# Editing a nanobody against a Deinococcus UspA domain protein

Our target was a UspA domain-containing protein from Deinococcus.

Target sequence: MLKTVLVPVDDDPCSEHCVQYAFDLARLLGSQVVILHVATCADGLDRGKTILERLGHGGRFPARMLLIQHPSVPEAVLKVIEKHKADLLLLGRCAGDAFTVREGIREKLLEQSPIPVQVVPIQMKTRPSYLDRFQTGV

Starting nanobody, numbered sequentially along the chain: DVQLVESGGGVVQPGGSLRLSCVASGYTVSSLWMGWYRQAPGKEREKVAHIWPDGYISYADSAKGRFTISRDESKNTVYLQMNSLRPEDTAAYYCRAYVFPEPSLYWGQGTLVTVSS

Every structure and binding effect you will meet here was predicted by computer, and none was measured.

## 1. P103Y

Let's begin in the binder's CDR3, where P103Y replaced a proline resting against target H17 and I122. Predicted binding was reduced, so the starting design remained the parent, our running best. The mutant had no reliable placement on the target, which left no contacts to explain the loss.

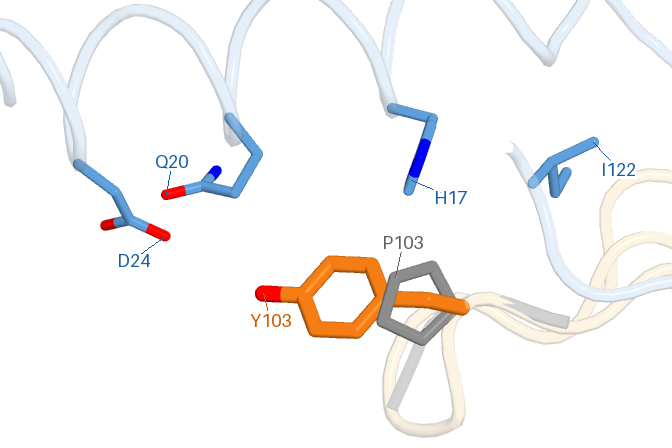
P103Y near target H17, Q20 and I122, with the old side chain gray, the new one orange and target residues blue. Here and below, any dashes link polar atoms that lie close in one sampled model; only those that persist from model to model count as bonds in the text.

## 2. E102T

Next door, E102T changed a glutamate that made no lasting contact with the target. The edit was predicted to be neutral and was not kept. Threonine found no steady partner either, suggesting that this side chain contributed little to the interface.

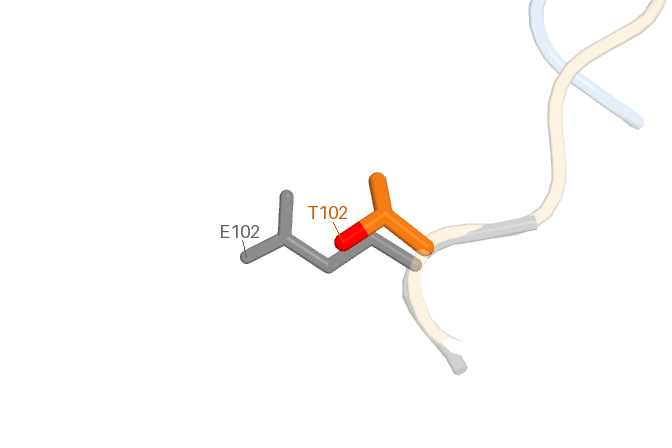
E102T, with no target residue near enough to draw.

## 3. Y98S and P103V

Now take two CDR3 edits together, Y98S and P103V. Both original residues touched target H17 and I122, and Y98 also reached target P13. The pair was predicted to be deleterious, and the complex became uncertain. Serine may have given up useful nonpolar packing, but we cannot separate its effect from the valine's.

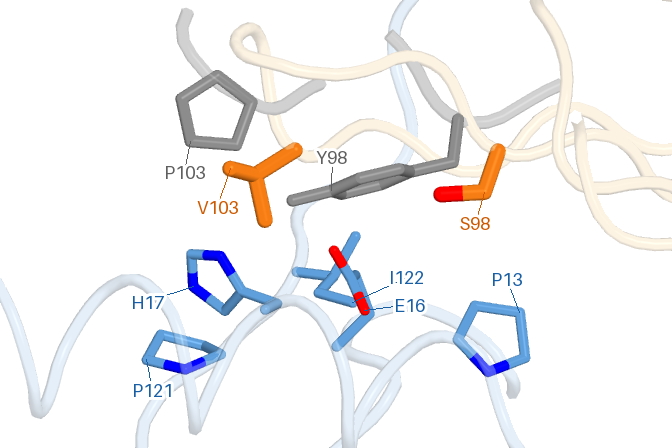
Y98S and P103V beside target P13, H17 and I122.

## 4. D54L and L105N

In CDR2, D54L replaced the salt-bridge partner of target R54. In CDR3, L105N replaced a leucine that lay against target C94 and I122 while its backbone hydrogen-bonded to those of target Q123 and K125. This mutant had reduced predicted binding and no dependable pose. Removing the charge pair was a plausible cause, although neither edit was tested alone.

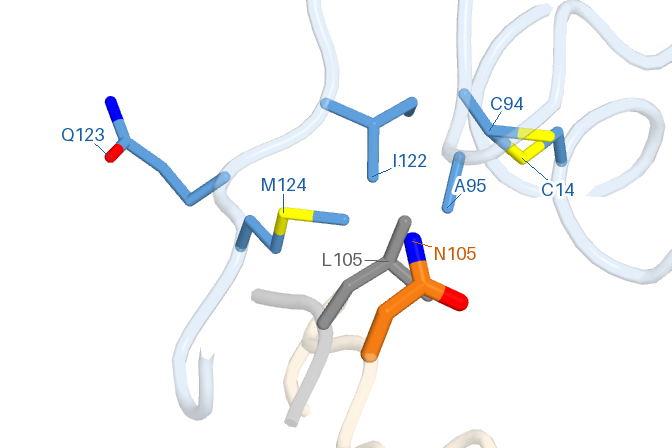
L105N among target C94, A95, I122 and Q123.

## 5. S58K

S58K put lysine in place of a small CDR2 serine that touched and hydrogen-bonded to target D11. What would you expect from a positive charge beside an aspartate? Predicted binding was sharply reduced, and the nanobody could not be placed with confidence. Perhaps the site needed a short hydrogen-bond donor, and lysine was too long to fit.

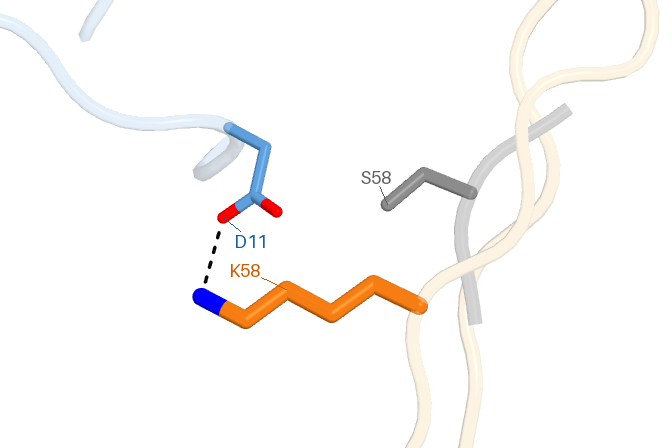
S58K next to target D11.

## 6. P103F and L105P

Back in CDR3, P103F changed the residue on target H17 and I122, while L105P changed the leucine whose backbone paired with target Q123 and K125. Together they were predicted to be strongly deleterious, and no trustworthy pose emerged. Proline has no backbone NH to donate, so it may have broken that pairing, though the phenylalanine could have contributed.

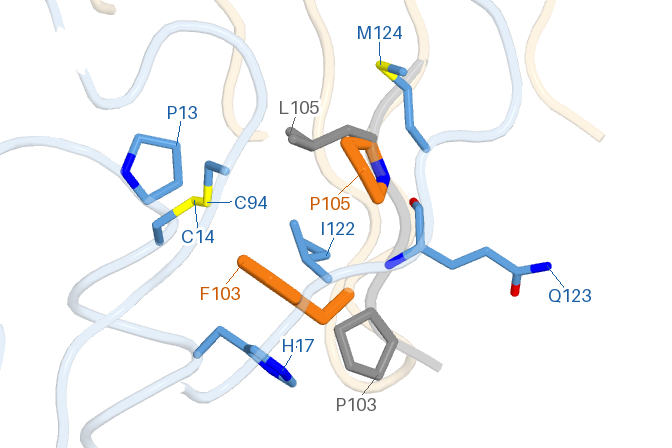
P103F and L105P, laid onto the parent's pose, near target H17, C94, I122 and Q123.

## 7. W33F and W52Y

Here two tryptophans became smaller aromatics, through W33F in CDR1 and W52Y in CDR2. W33 had touched target P13 and E16, while W52 had contacted target D11, R54 and L55 and hydrogen-bonded to the D11 backbone. The result was reduced predicted binding, with no clear placement. Losing the W52 hydrogen bond was one possible reason, but this pair could not establish it.

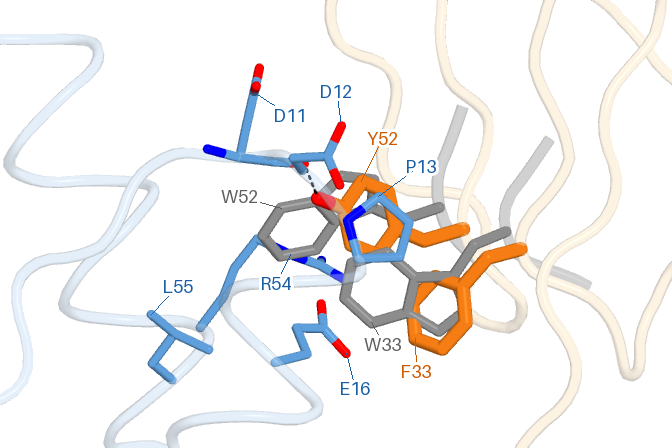
W33F and W52Y with target D11, P13, E16 and R54.

## 8. L105E

L105E put a negative charge where the CDR3 leucine had rested on target C94 and I122. Predicted binding improved, and this mutant became the parent.

The glutamate kept the backbone pairing with target Q123 and K125, lay against M124 and added a hydrogen bond to the A95 backbone. Elsewhere, binder F100 traded target Q20 for P13, binder H50 lost its packing with target D12, and binder W52 lost its hydrogen bond to target D11. The likely lesson was that a site occupied by a greasy side chain can also offer polar backbone groups, which leucine cannot use.

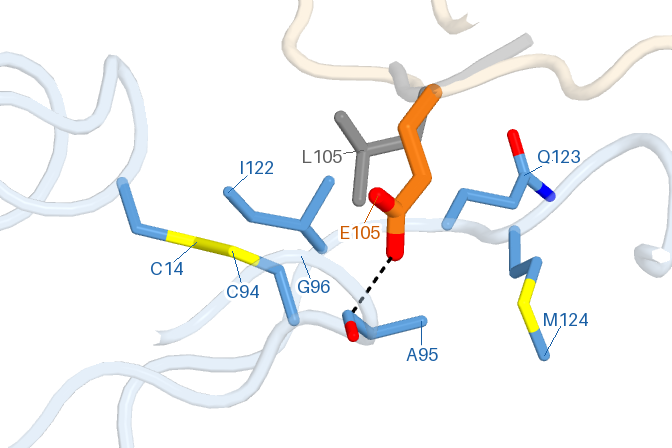
L105E among target C94, A95, I122 and M124.

## 9. Y98V

On that new parent, Y98V shrank a CDR3 tyrosine that touched target P13 and I122. The edit was predicted to be beneficial, and it was carried forward with L105E. Valine touched the same two residues, so the contacts alone did not explain the gain. Possibly a compact nonpolar side chain supplied the packing with less crowding.

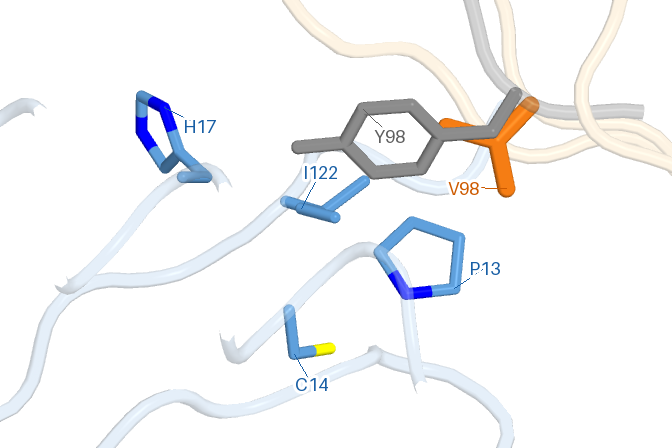
Y98V facing target P13, H17 and I122.

## 10. E102T

E102T then came up again, with the CDR3 glutamate still lacking a steady partner. Predicted binding was essentially unchanged, and the parent stayed. Threonine only grazed target H17 and Q123, while binder L112 picked up a contact with target Y130. Getting the same answer in two backgrounds suggested that position 102 was peripheral.

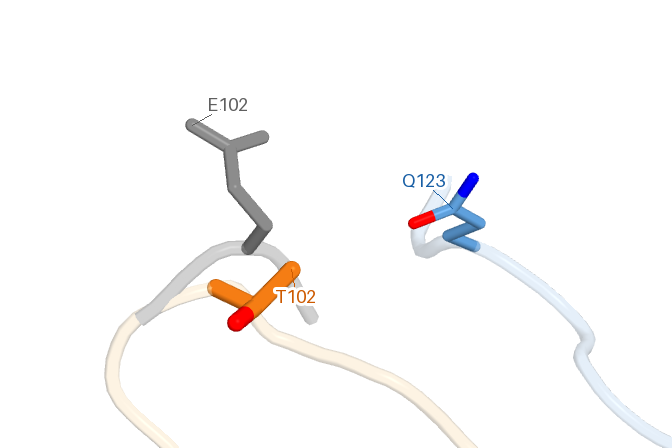
E102T near target Q123.

## 11. R96K

R96K exchanged one positive residue for another at the base of CDR3, where arginine formed a salt bridge with target D12. The swap was predicted to be deleterious. Lysine formed a salt bridge too, but with target D97. So charge alone was apparently insufficient, and arginine's reach and broad, flat tip probably suited D12 better.

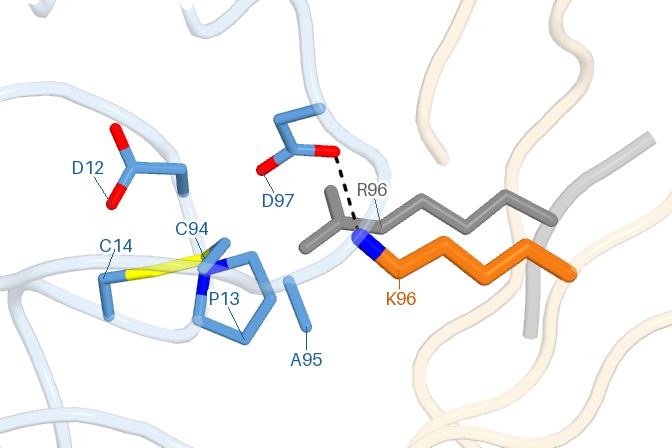
R96K with target D12, P13 and D97.

## 12. S104W and Y106M

S104W and Y106M changed two CDR3 residues that both leaned on target K125. Their combined effect was predicted to be neutral, and neither was kept. Tryptophan touched target Q123 and K125, whereas methionine made no lasting contact. In the framework, Y94 lost target P128 and Y130, and W107 lost its backbone hydrogen bond to target T126. Gains and losses may simply have cancelled.

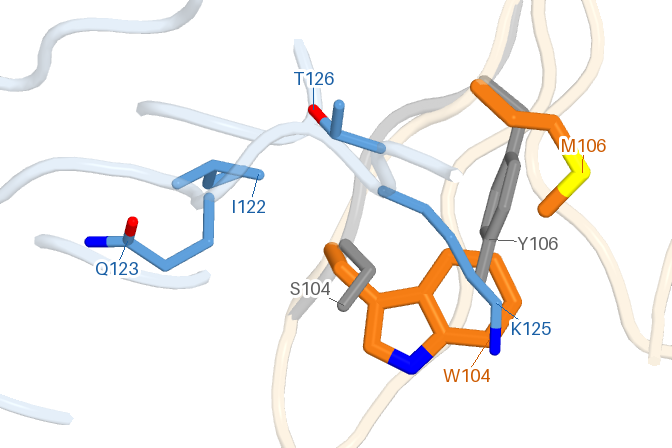
S104W and Y106M along target Q123, K125 and T126.

## 13. P103A

P103A trimmed the CDR3 proline, which in this parent touched target H17 and I122 and made a backbone hydrogen bond with Q123. This left predicted binding about the same, so proline stayed. Alanine kept H17 and the backbone bond but let go of I122, and binder R96 gained contact with target P13. The proline ring itself seemed dispensable.

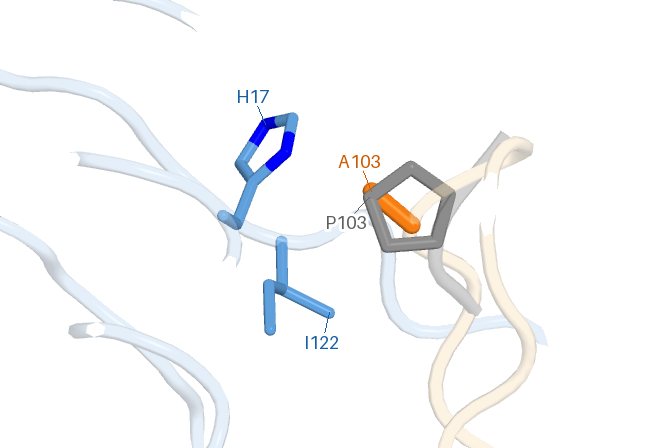
P103A beside target H17 and I122.

## 14. P103Y and E105L

This mutant combined P103Y, at that same proline, with E105L, which restored the original leucine. The glutamate had been lying against target I122 and M124. Predicted binding was greatly reduced.

Yet tyrosine touched target E16, H17 and I122, and leucine touched target C94 and M124 with its backbone pairing intact. What went missing included the carboxylate at binder position 105 and the backbone bond from position 103 to target Q123. Either loss could have mattered, and the earlier gain from L105E made the reversal a reasonable suspect.

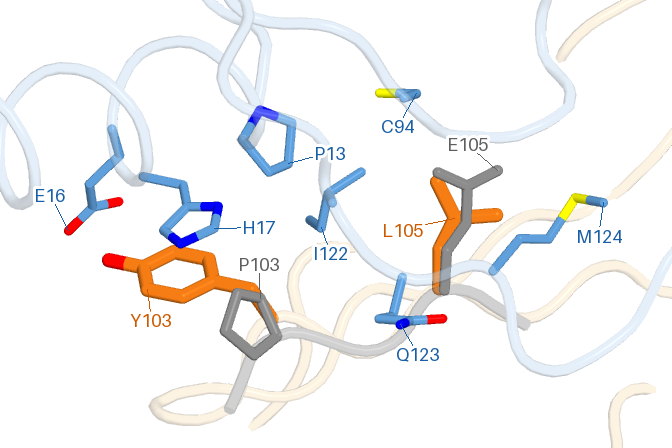
P103Y and E105L near target E16, H17, C94 and M124.

## 15. R96P and Y106R

Staying in CDR3, R96P replaced the arginine paired with target D12, and Y106R replaced the tyrosine on target K125. These edits were predicted to be highly deleterious, and the pose became unreliable. Losing the D12 salt bridge would fit what we saw with R96K. Proline could also have distorted the loop, or the new arginine could have repelled K125.

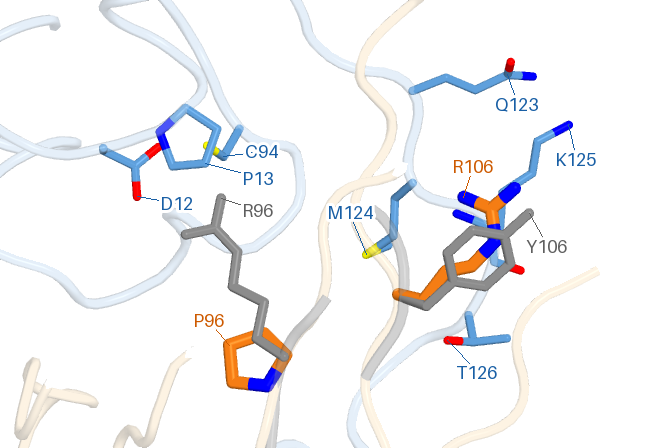
R96P and Y106R, superposed on the parent's pose, near target D12 and K125.

## 16. W33E and S58R

W33E put an acid where the CDR1 tryptophan touched target D12 and P13, and S58R put a base where the CDR2 serine hydrogen-bonded to target D11. A large reduction in predicted binding followed, with no credible pose. Arginine may have been too long, much like lysine before it, while glutamate may have cost packing and repelled D12.

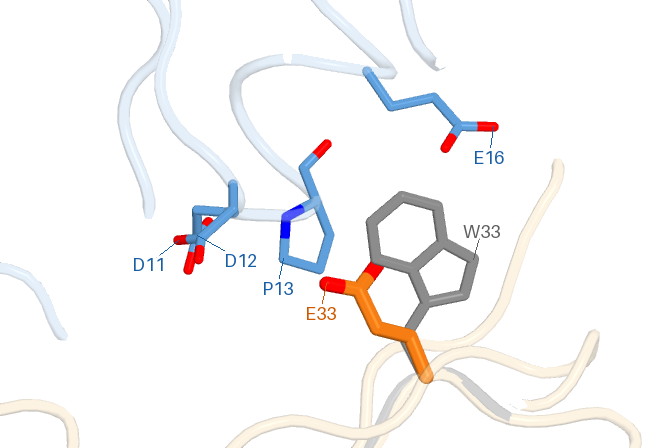
W33E, laid onto the parent's pose, near target D11, D12, P13 and E16.

## 17. W33F and P103Y

Now two familiar edits met. W33F changed the tryptophan on target D12 and P13, and P103Y changed the proline on target H17 and I122. The combination was predicted to be beneficial and became the parent.

Phenylalanine kept the contact with P13. Tyrosine spread across target P13, E16, H17, Q20 and I122, hydrogen-bonded to E16 and Q20, and preserved the backbone bond with Q123. Meanwhile, binder W52 left target R54 and gained D12 and P13.

Remember that both edits had appeared in mutants with reduced predicted binding. Those all carried L105, and the ones with Y103 also carried W33. Perhaps the smaller ring at 33 made room near P13 while E105 steadied the loop, but no mutant isolated either edit on this parent.

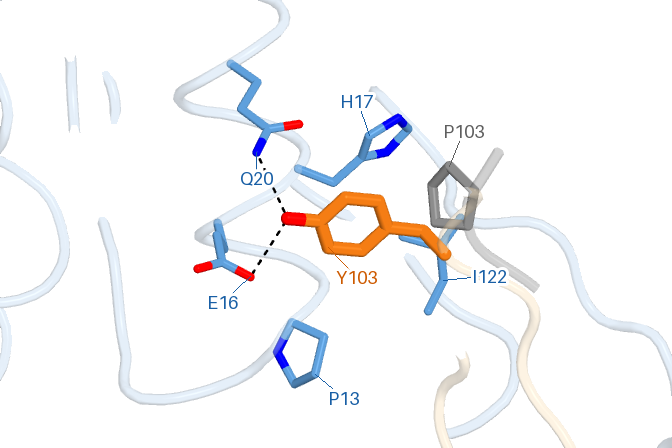
P103Y against target P13, E16, H17, Q20 and I122.

## What this target wants from a binder

That mutant was the best design overall. It carried W33F, Y98V, P103Y and L105E, with a confidently modelled interface and predicted binding greatly improved over the start.

Final nanobody: DVQLVESGGGVVQPGGSLRLSCVASGYTVSSLFMGWYRQAPGKEREKVAHIWPDGYISYADSAKGRFTISRDESKNTVYLQMNSLRPEDTAAYYCRAVVFPEYSEYWGQGTLVTVSS

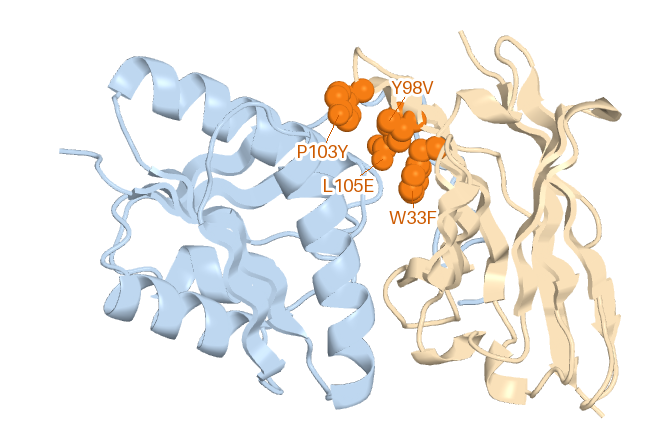
The whole final complex, with the target pale blue, the binder pale orange and side chains that differ from the start as orange spheres.

So what should you take home? The predictions favored a CDR3 whose backbone paired with target Q123, K125 and T126, with glutamate at binder position 105 within reach of the target's A95 backbone. Around target P13, they favored a compact nonpolar valine at 98 and, in that setting, phenylalanine at 33 together with a hydrogen-bonding tyrosine at 103.

At the target's acidic D11 and D12, they favored a small serine at binder position 58 and arginine at 96. The best design also kept W52 on that patch, along with salt bridges from binder K47 and D54 to target D11 and R54, though none of these residues was tested alone.

The predictions argued against long basic side chains at 58 and even lysine at 96. Less certainly, because the edits came in pairs, they disfavored proline at 96 or 105 and an acid at 33. Edits at 102 and 104 brought no predicted gain. And as position 103 showed, a side chain disfavored in one background can deserve another try once its neighbors have changed.